Designing a minibinder against a bacterial DUF4351 domain

An arginine sits at one end of this site, with several binder residues gathered around it. It belongs to the target, a bacterial DUF4351 domain-containing protein, whose helices offer leucines and an isoleucine between a basic edge and an acidic one. The binder is a 94-residue minibinder. Every structure and outcome here comes from computation, and nothing has been measured.

Target sequence: MPYLSTIERMAIKRGFEKGRSEGRSEGRSEGQALGQAELLARILRRRFGELPAWAERRLAQATSVQLEGWTDRVLDAATLEAVFD

Starting binder: SESIRQGYRALDILVKNNLDDEDGIKVAALLFQALQNAEDEEEFERVFKEKVKEIEDERVLKLAKKYGKIILKAMDSDFEDEEELEEFIEEEES

This is the structural model for those sequences.
């Protein structure tokens, strides 16, 4: 079987940092995820104003994967709710 | 990595101090996306340069280049605390 795609090799390279035992991981710390959430919250407030409680709860509980997806949508979403879809 | 964490800290300060109009919000989001797709400074620079190629608006392009360079400089430096980083960012912005 021919493997891995260029994209998969890039993802492995990005996740080669310490601590990988199986599957891919990016080695991101809990502190980095908290910093990402705070930064996204700041950008959202500038775009949409004061955040409702539900949005703050989503940000407080967010994983790195969720934060990445929401950040990708922050410019294109027409409403705050659409960012979190 | 520690350099990427420093990049996020620098971007947060830039957003607090500046990047509060429509163009600035676009720049902040683009830099954020570059940071989340990078494991270290070298990769951030590469991803950032690719994103810059897609920018059509001259003001957004100018701001992105300016603040991307500031983040790269912050990644190359050691700071004892957030206040020292904040002072560095403020000097680079002036």
């Amino acid at each position: 079987m021919p493997y891995l795609s260029t994209i998969e090799r890039m993802a492995i390279k990005r996740g080669f940092e310490k601590g990988r035992s199986e599957g891919r991981s990016e080695g991101r710390s809990e502190g980095q995820a908290l910093g990402q959430a705070e930064l996204l919250a700041r950008i959202l407030r500038r775009r949409f104003g004061e955040l409702p409680a539900w949005a703050e709860r989503r940000l407080a509980q967010a994983t790195s994967v969720q934060l990445e997806g929401w950040t990708d949508r922050v410019l294109d979403a027409a409403t705050l709710e659409a960012v979190f879809d | 990595s520690e350099s990427i964490r420093q990049g996020y800290r620098a971007l947060d300060i830039l957003v607090k101090n500046n990047l509060d109009d429509e163009d600035g919000i676009k720049v902040a989001a683009l830099l954020f996306q570059a940071l989340q797709n990078a494991e270290d400074e070298e990769e951030f620079e590469r991803v950032f340069k690719e994103k810059v190629k897609e920018i059509e608006d001259e003001r957004v392009l100018k701001l992105a280049k300016k603040y991307g360079k500031i983040i790269l400089k912050a990644m190359d430096s050691d700071f004892e605390d957030e206040e020292e980083l904040e002072e560095f960012i403020e000097e680079e912005e002036s």

That arginine is target R46. The binder meets the site mainly through its first two helices. Each candidate is made from, and compared with, the best design so far, called the parent sequence.

Candidate 1. What follows from Q33F in binder helix 2, with A38V in the next loop? Result: predicted affinity falls, and no reliable bound structure emerges. Binder Q33 hydrogen-bonds to the backbone of target T71, which a phenylalanine side chain cannot do, while A38 has no lasting contact. Either change could be responsible.

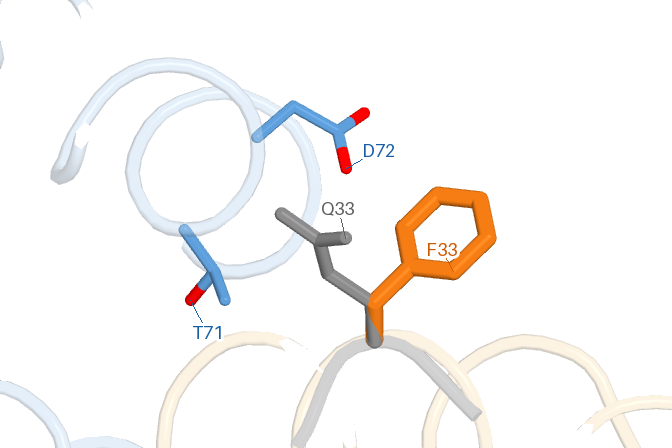
Q33F overlaid on the parent pose near target T71 and D72, with the old side chain gray, the new one orange and target residues blue. Throughout, dashed lines are the polar contacts of just the one model drawn; the text goes by what most predictions agree on, which may be fewer bonds.

Candidate 2. How does the binder take S1A at its N-terminus and F32Y in helix 2? Result: it is predicted to bind far worse, with no dependable pose. Binder S1 only grazes the target, whereas F32 lies against target Q36, L39, L40, I43 and T71. A hydroxyl pushed into that largely nonpolar patch is the likelier cause, though it is not tested alone.

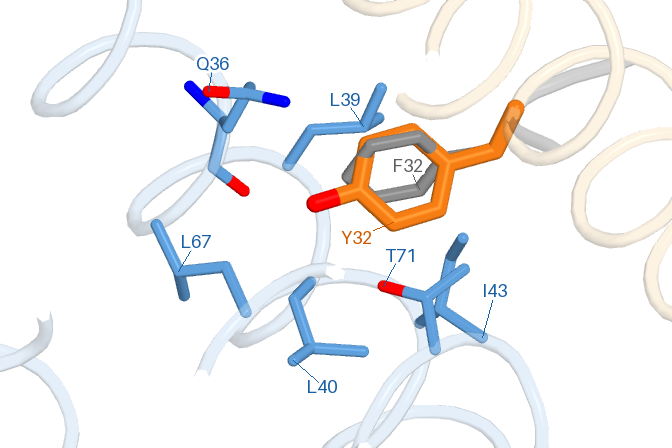
F32Y overlaid on the parent pose among target Q36, L39, L40, I43, L67 and T71.

Candidate 3. What about R5G in helix 1 and L35R in helix 2? Result: the candidate scores below the parent sequence, and its placement is uncertain. Binder R5 brushes target Q32 and L35 has no regular partner, so lost contacts explain little. Glycine may loosen the helix, or arginine may disturb nonpolar packing.

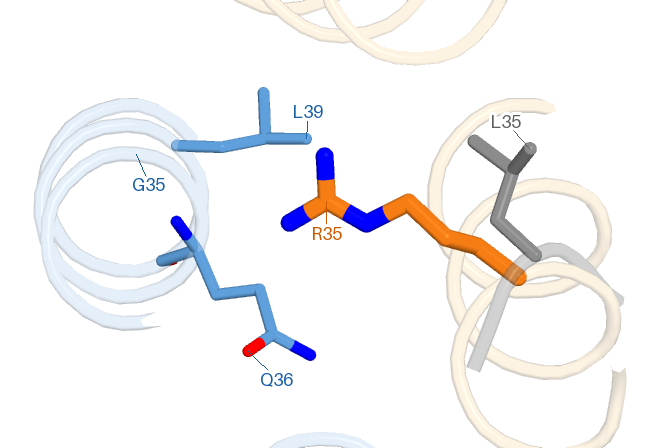
L35R overlaid on the parent pose near target G35, Q36 and L39.

Candidate 4. Suppose two glutamines come in, D12Q in helix 1 and L19Q in the following loop? Result: the modelled interaction gets much weaker, and no convincing complex forms. Neutral glutamine cannot keep the salt bridge from binder D12 to target R42. L19 hardly reaches target R46 but might support the loop, so the cause stays open.

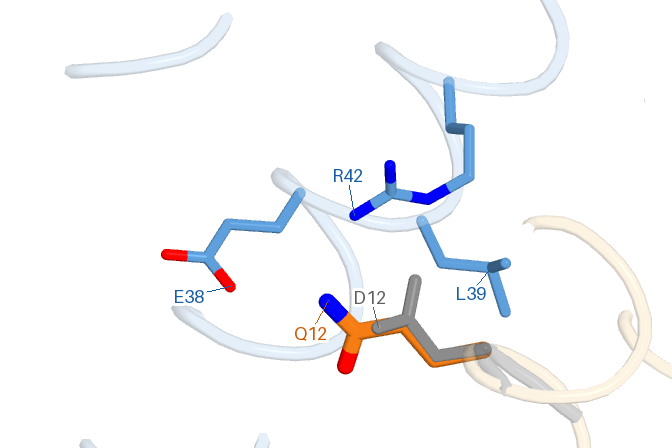
D12Q overlaid on the parent pose near target E38, L39 and R42.

Candidate 5. What does S94Q do at the binder's C-terminus? Result: predicted affinity holds about level, and the parent sequence stays. Neither residue keeps contact with the target. The pose moves and binder Q33 settles against target T71, to no evident benefit.

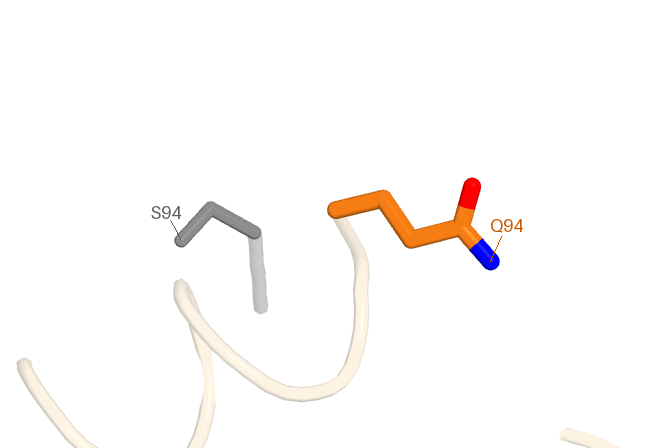
S94Q, with no target residue near enough to draw.

Candidate 6. What if two lysines go, through K16E in helix 1 and K26L in helix 2? Result: this binder scores far below its parent and has no trustworthy pose. Binder K16 rests on target R42 and hydrogen-bonds through the backbone to R46, while K26 rests on target L75. Glutamate near arginine and leucine near leucine both look sensible, so these contacts do not explain the loss.

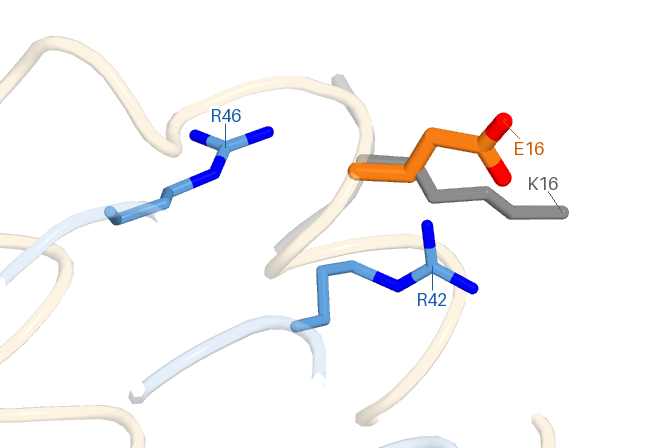
K16E overlaid on the parent pose beside target R42 and R46.

Candidate 7. How does Q36M, in binder helix 2, fare? Result: predicted affinity rises, and this becomes the parent sequence. The glutamine hydrogen-bonds to target D72 and the E68 backbone. Methionine gives up those bonds, keeps the packing against E68 and T71, and reaches target L67. Binder D12 also gains contact with target L39, and Q33 with T71. Nonpolar packing seems worth more here than the hydrogen bonds.

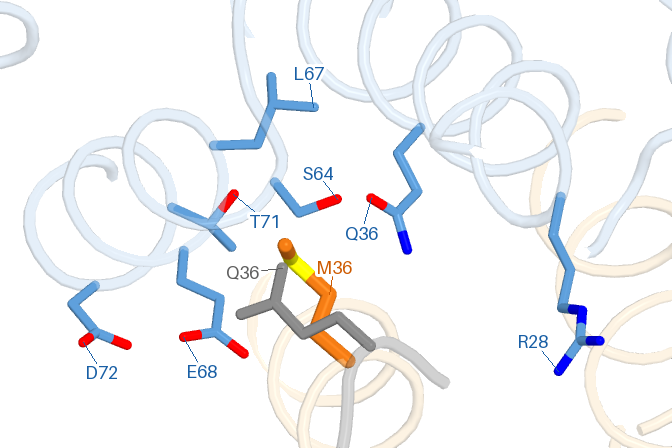
Q36M among target R28, Q36, S64, L67, E68, T71 and D72.

Candidate 8. What comes of D20V in the loop and F32L in helix 2? Result: the pair is predicted to bind better, and both changes carry forward. Binder V20 lies against target R46 as aspartate does. L32 keeps target L39, L40, I43 and T71 but releases Q36. In the shifted pose, binder M36 meets target Q36, and binder Y8 gains target L39 as V15 loses it. A smaller side chain may let the helices settle closer, but neither change earns sole credit.

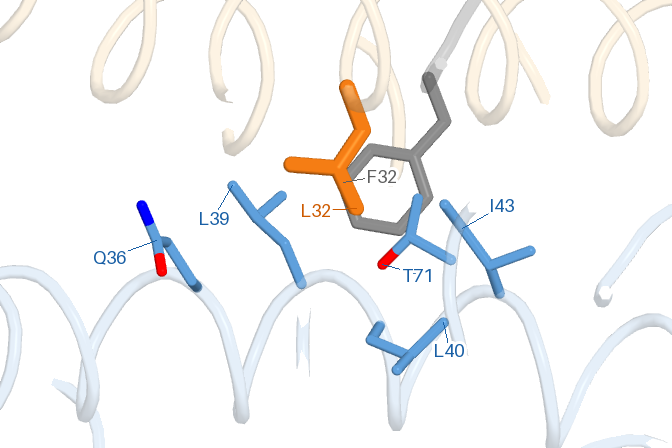
F32L among target Q36, L39, L40, I43 and T71.

Candidate 9. And R9N in helix 1 with A29M in helix 2? Result: predicted affinity falls sharply. Binder position 9 has no steady contact either way. A29 touches target L75, and methionine adds I43, R47 and V74. The pose shifts, and binder V15 gains target L39 and I43, but Y8 leaves L39 and K26 leaves L75. The extra bulk may wedge the partners out of register, although R9N could contribute.

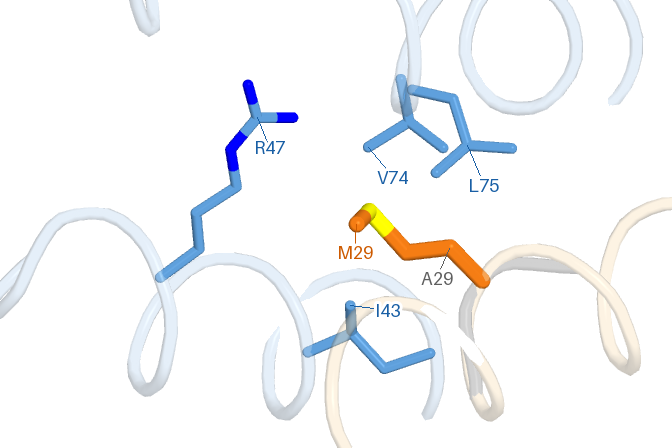
A29M near target I43, R47, V74 and L75, with the old binder overlaid on the new pose.

Candidate 10. Where do D12Y in helix 1 and M36Q in helix 2 lead? Result: the modelled interaction weakens. Binder D12 by now only skims target L39 and R42; tyrosine packs against both and I12, and hydrogen-bonds to R42. The restored glutamine bonds to target R28 and T71 in a shifted pose but loses target Q36 and L67. Candidate 7 suggests that losing methionine accounts for at least part of the decline.

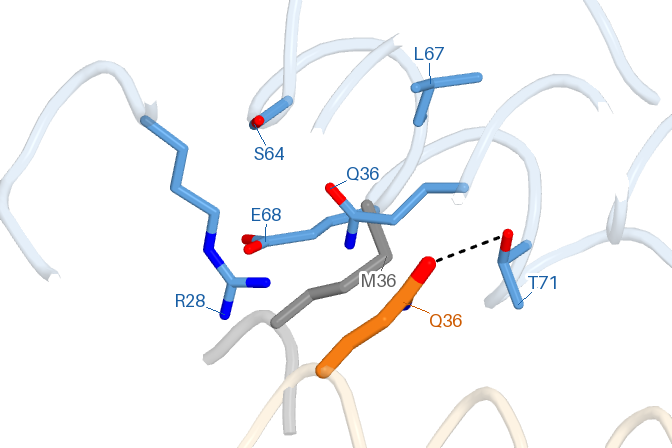
M36Q among target R28, Q36, S64, L67, E68 and T71.

Candidate 11. What happens with D21E in the loop and N37Y in helix 2? Result: the candidate scores about even with its parent and is not kept. Binder position 21 remains without a regular partner. N37 grazes target E68, while tyrosine hydrogen-bonds to D72 as the pose moves. That bond brings no apparent net gain.

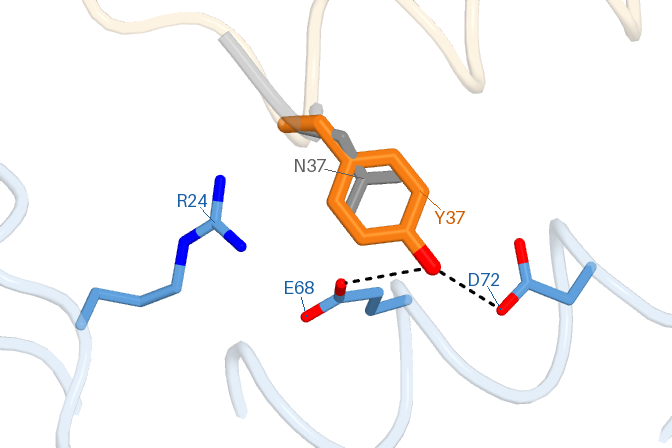
N37Y near target R24, E68 and D72.

Candidate 12. How do two aliphatic changes, Y8L in helix 1 and Q33I in helix 2, turn out? Result: the design is predicted to bind much worse. Binder L8 still touches target Q36 and L39 but loses Q32 and the hydrogen bond to Q36. Binder I33 lies against target T71 and D72 without glutamine's bond to the T71 backbone. Either lost bond could matter.

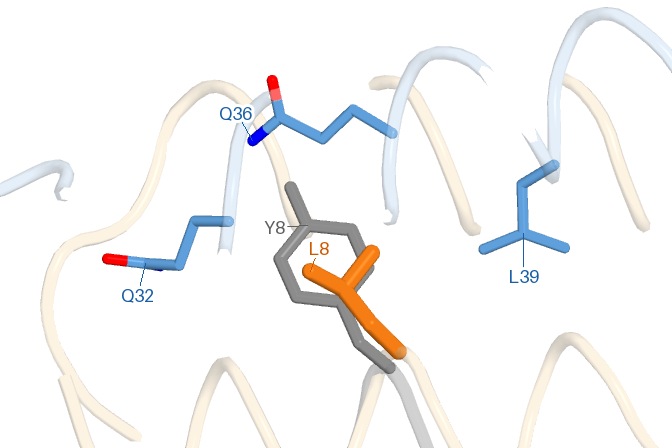
Y8L near target Q32, Q36 and L39.

Candidate 13. What of two polar changes, K16S in helix 1 and L32Q in helix 2? Result: predicted affinity drops steeply, and the pose shifts. Serine replaces a like-charge approach to target R42 with a hydrogen bond, which looks helpful. The binder's new glutamine bonds to the backbone of target Q36 but loses L40 and I43. As in candidate 2, polarity at binder position 32 is the leading suspect.

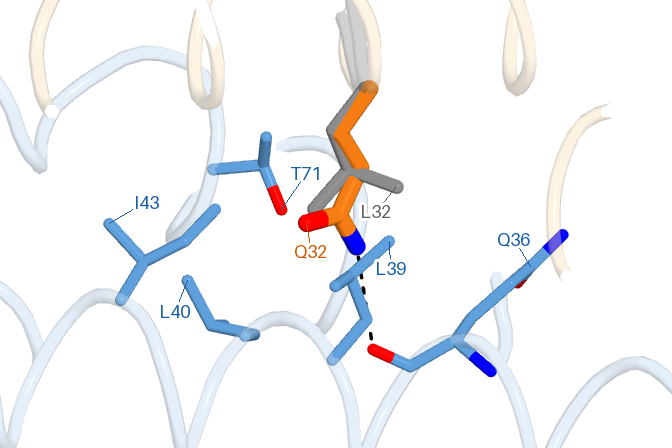
L32Q among target Q36, L39, L40, I43 and T71.

Candidate 14. What does Y8W alone do in helix 1? Result: it scores below the parent sequence. Like leucine, tryptophan keeps target Q36 and L39 but loses Q32 and the hydrogen bond to Q36. The pose moves, and binder V15 regains target L39. This single change suggests that tyrosine's shape and hydroxyl matter more than ring size.

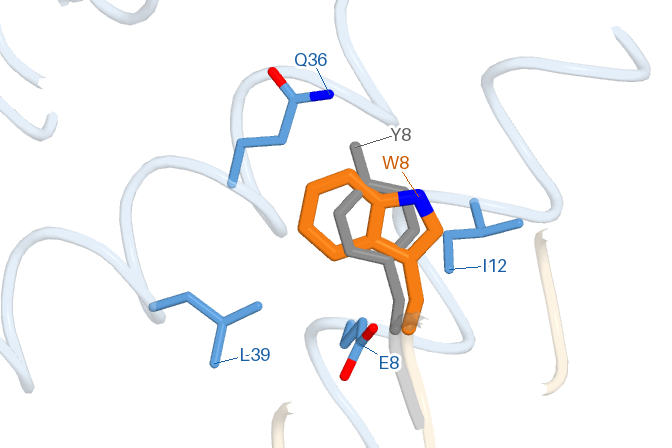
Y8W near target E8, I12, Q36 and L39, with the old binder overlaid on the new pose.

Candidate 15. What is the effect of D12N in helix 1 with N37K in helix 2? Result: the modelled interaction gets stronger, and both changes join the parent sequence. The pose adjusts, with binder N12 resting on target L39 and K37 forming salt bridges to target E68 and D72. Matching that acidic edge is a plausible reason, though both changes make the binder less negative and neither is isolated.

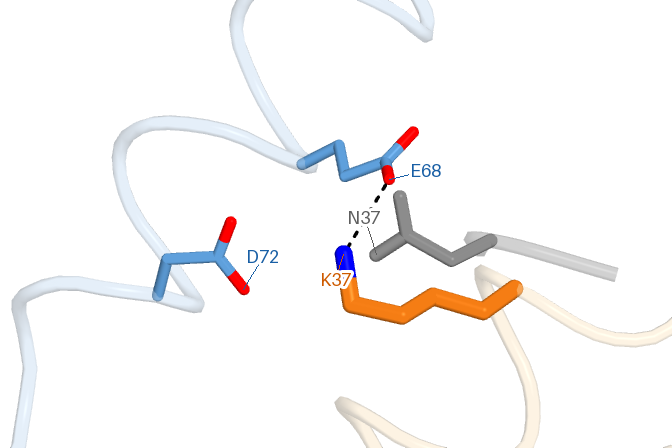
N37K beside target E68 and D72.

Candidate 16. How do Q33L and K37R, both in helix 2, compare? Result: predicted affinity is essentially unchanged, so neither is kept. Leucine trades the backbone bond to target T71 for packing against T71 and D72. Arginine bridges only to target E68, and binder I25 gains target R47. Neither the T71 bond nor the D72 bridge appears indispensable.

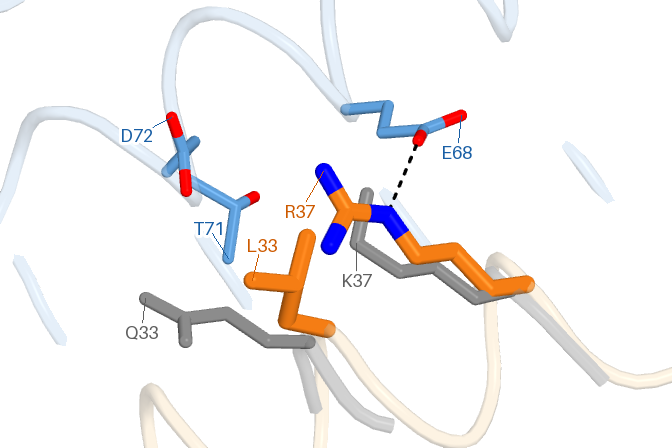
Q33L and K37R near target E68, T71 and D72.

Candidate 17. What do K26R and L32F bring to helix 2? Result: the binder is predicted to bind worse. Binder R26 keeps lysine's contact with target L75, and F32 regains target Q36. As the pose shifts, binder N12 bonds to target R42 and V15 reaches I43, but A28 loses I43. The larger ring may hold the neighbouring alanine away.

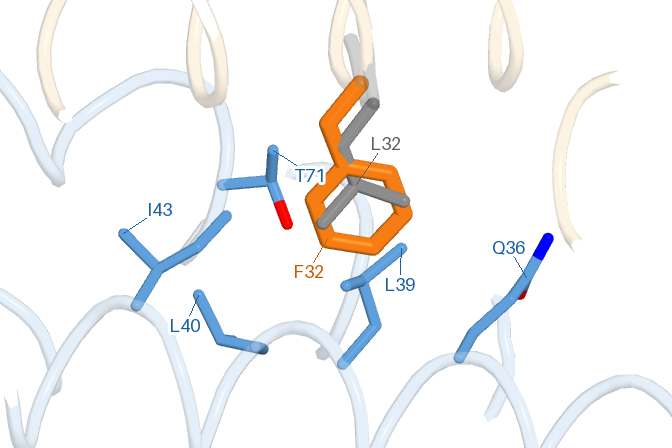
L32F among target Q36, L39, L40, I43 and T71.

Candidate 18. What if L32F comes with V20D in the loop? Result: predicted affinity falls a long way. Binder D20 still lies against target R46, and N12 bonds to R42. Binder A28 again loses target I43, and M36 loses target Q36. The repeated loss points toward phenylalanine. The steeper fall hints that valine helps too, though its contacts do not show why.

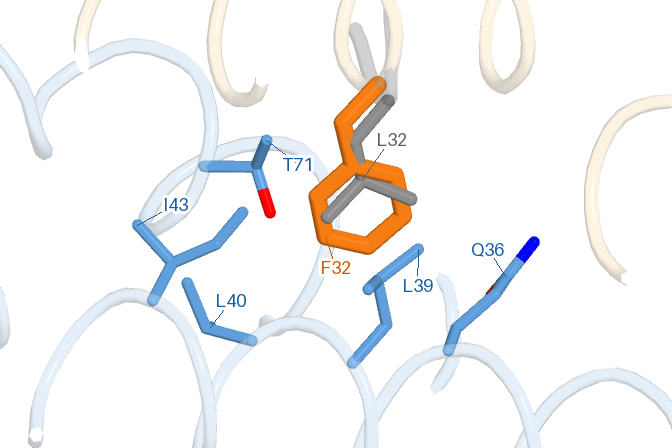
L32F beside target Q36, L39, L40, I43 and T71.

The best design is candidate 15, carrying D12N, D20V, F32L, Q36M and N37K. It is predicted to bind far better than the start, with a confidently modelled interface.

Final binder: SESIRQGYRALNILVKNNLVDEDGIKVAALLLQALMKAEDEEEFERVFKEKVKEIEDERVLKLAKKYGKIILKAMDSDFEDEEELEEFIEEEES

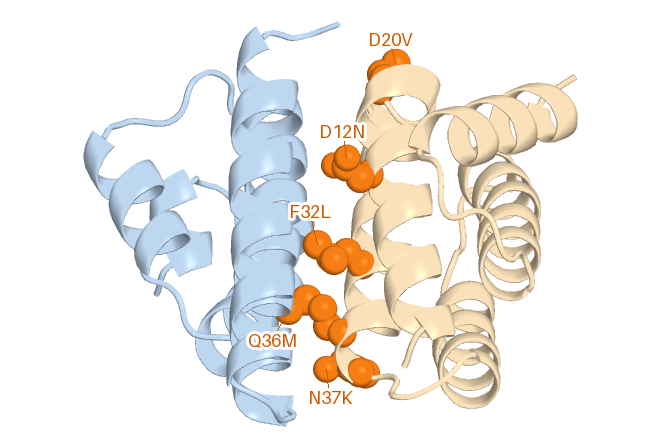
The whole final complex, target pale blue and binder pale orange, with side chains that differ from the start as orange spheres.

For this target, the predictions favor a closely fitted nonpolar centre: leucine at binder position 32 against target L39, L40, I43 and T71, methionine at 36 reaching target L67, and small residues at 28 and 29 beside target I43. They favor tyrosine at binder position 8, hydrogen-bonded to target Q36. At the edges, on evidence from paired changes, they favor lysine or arginine at 37 facing the acidic residues around target E68, valine at 20 against target R46, and asparagine at 12 against target L39. Binder V15, K16 and I25 complete the contacts at the basic edge, and position 33 appears to accept glutamine or leucine.

The predictions argue against replacing binder Y8 or returning to glutamine at 36 and, less directly, against polar or aromatic side chains at 32 and bulk at 29. Extra contacts or hydrogen bonds alone do not ensure a stronger modelled interaction.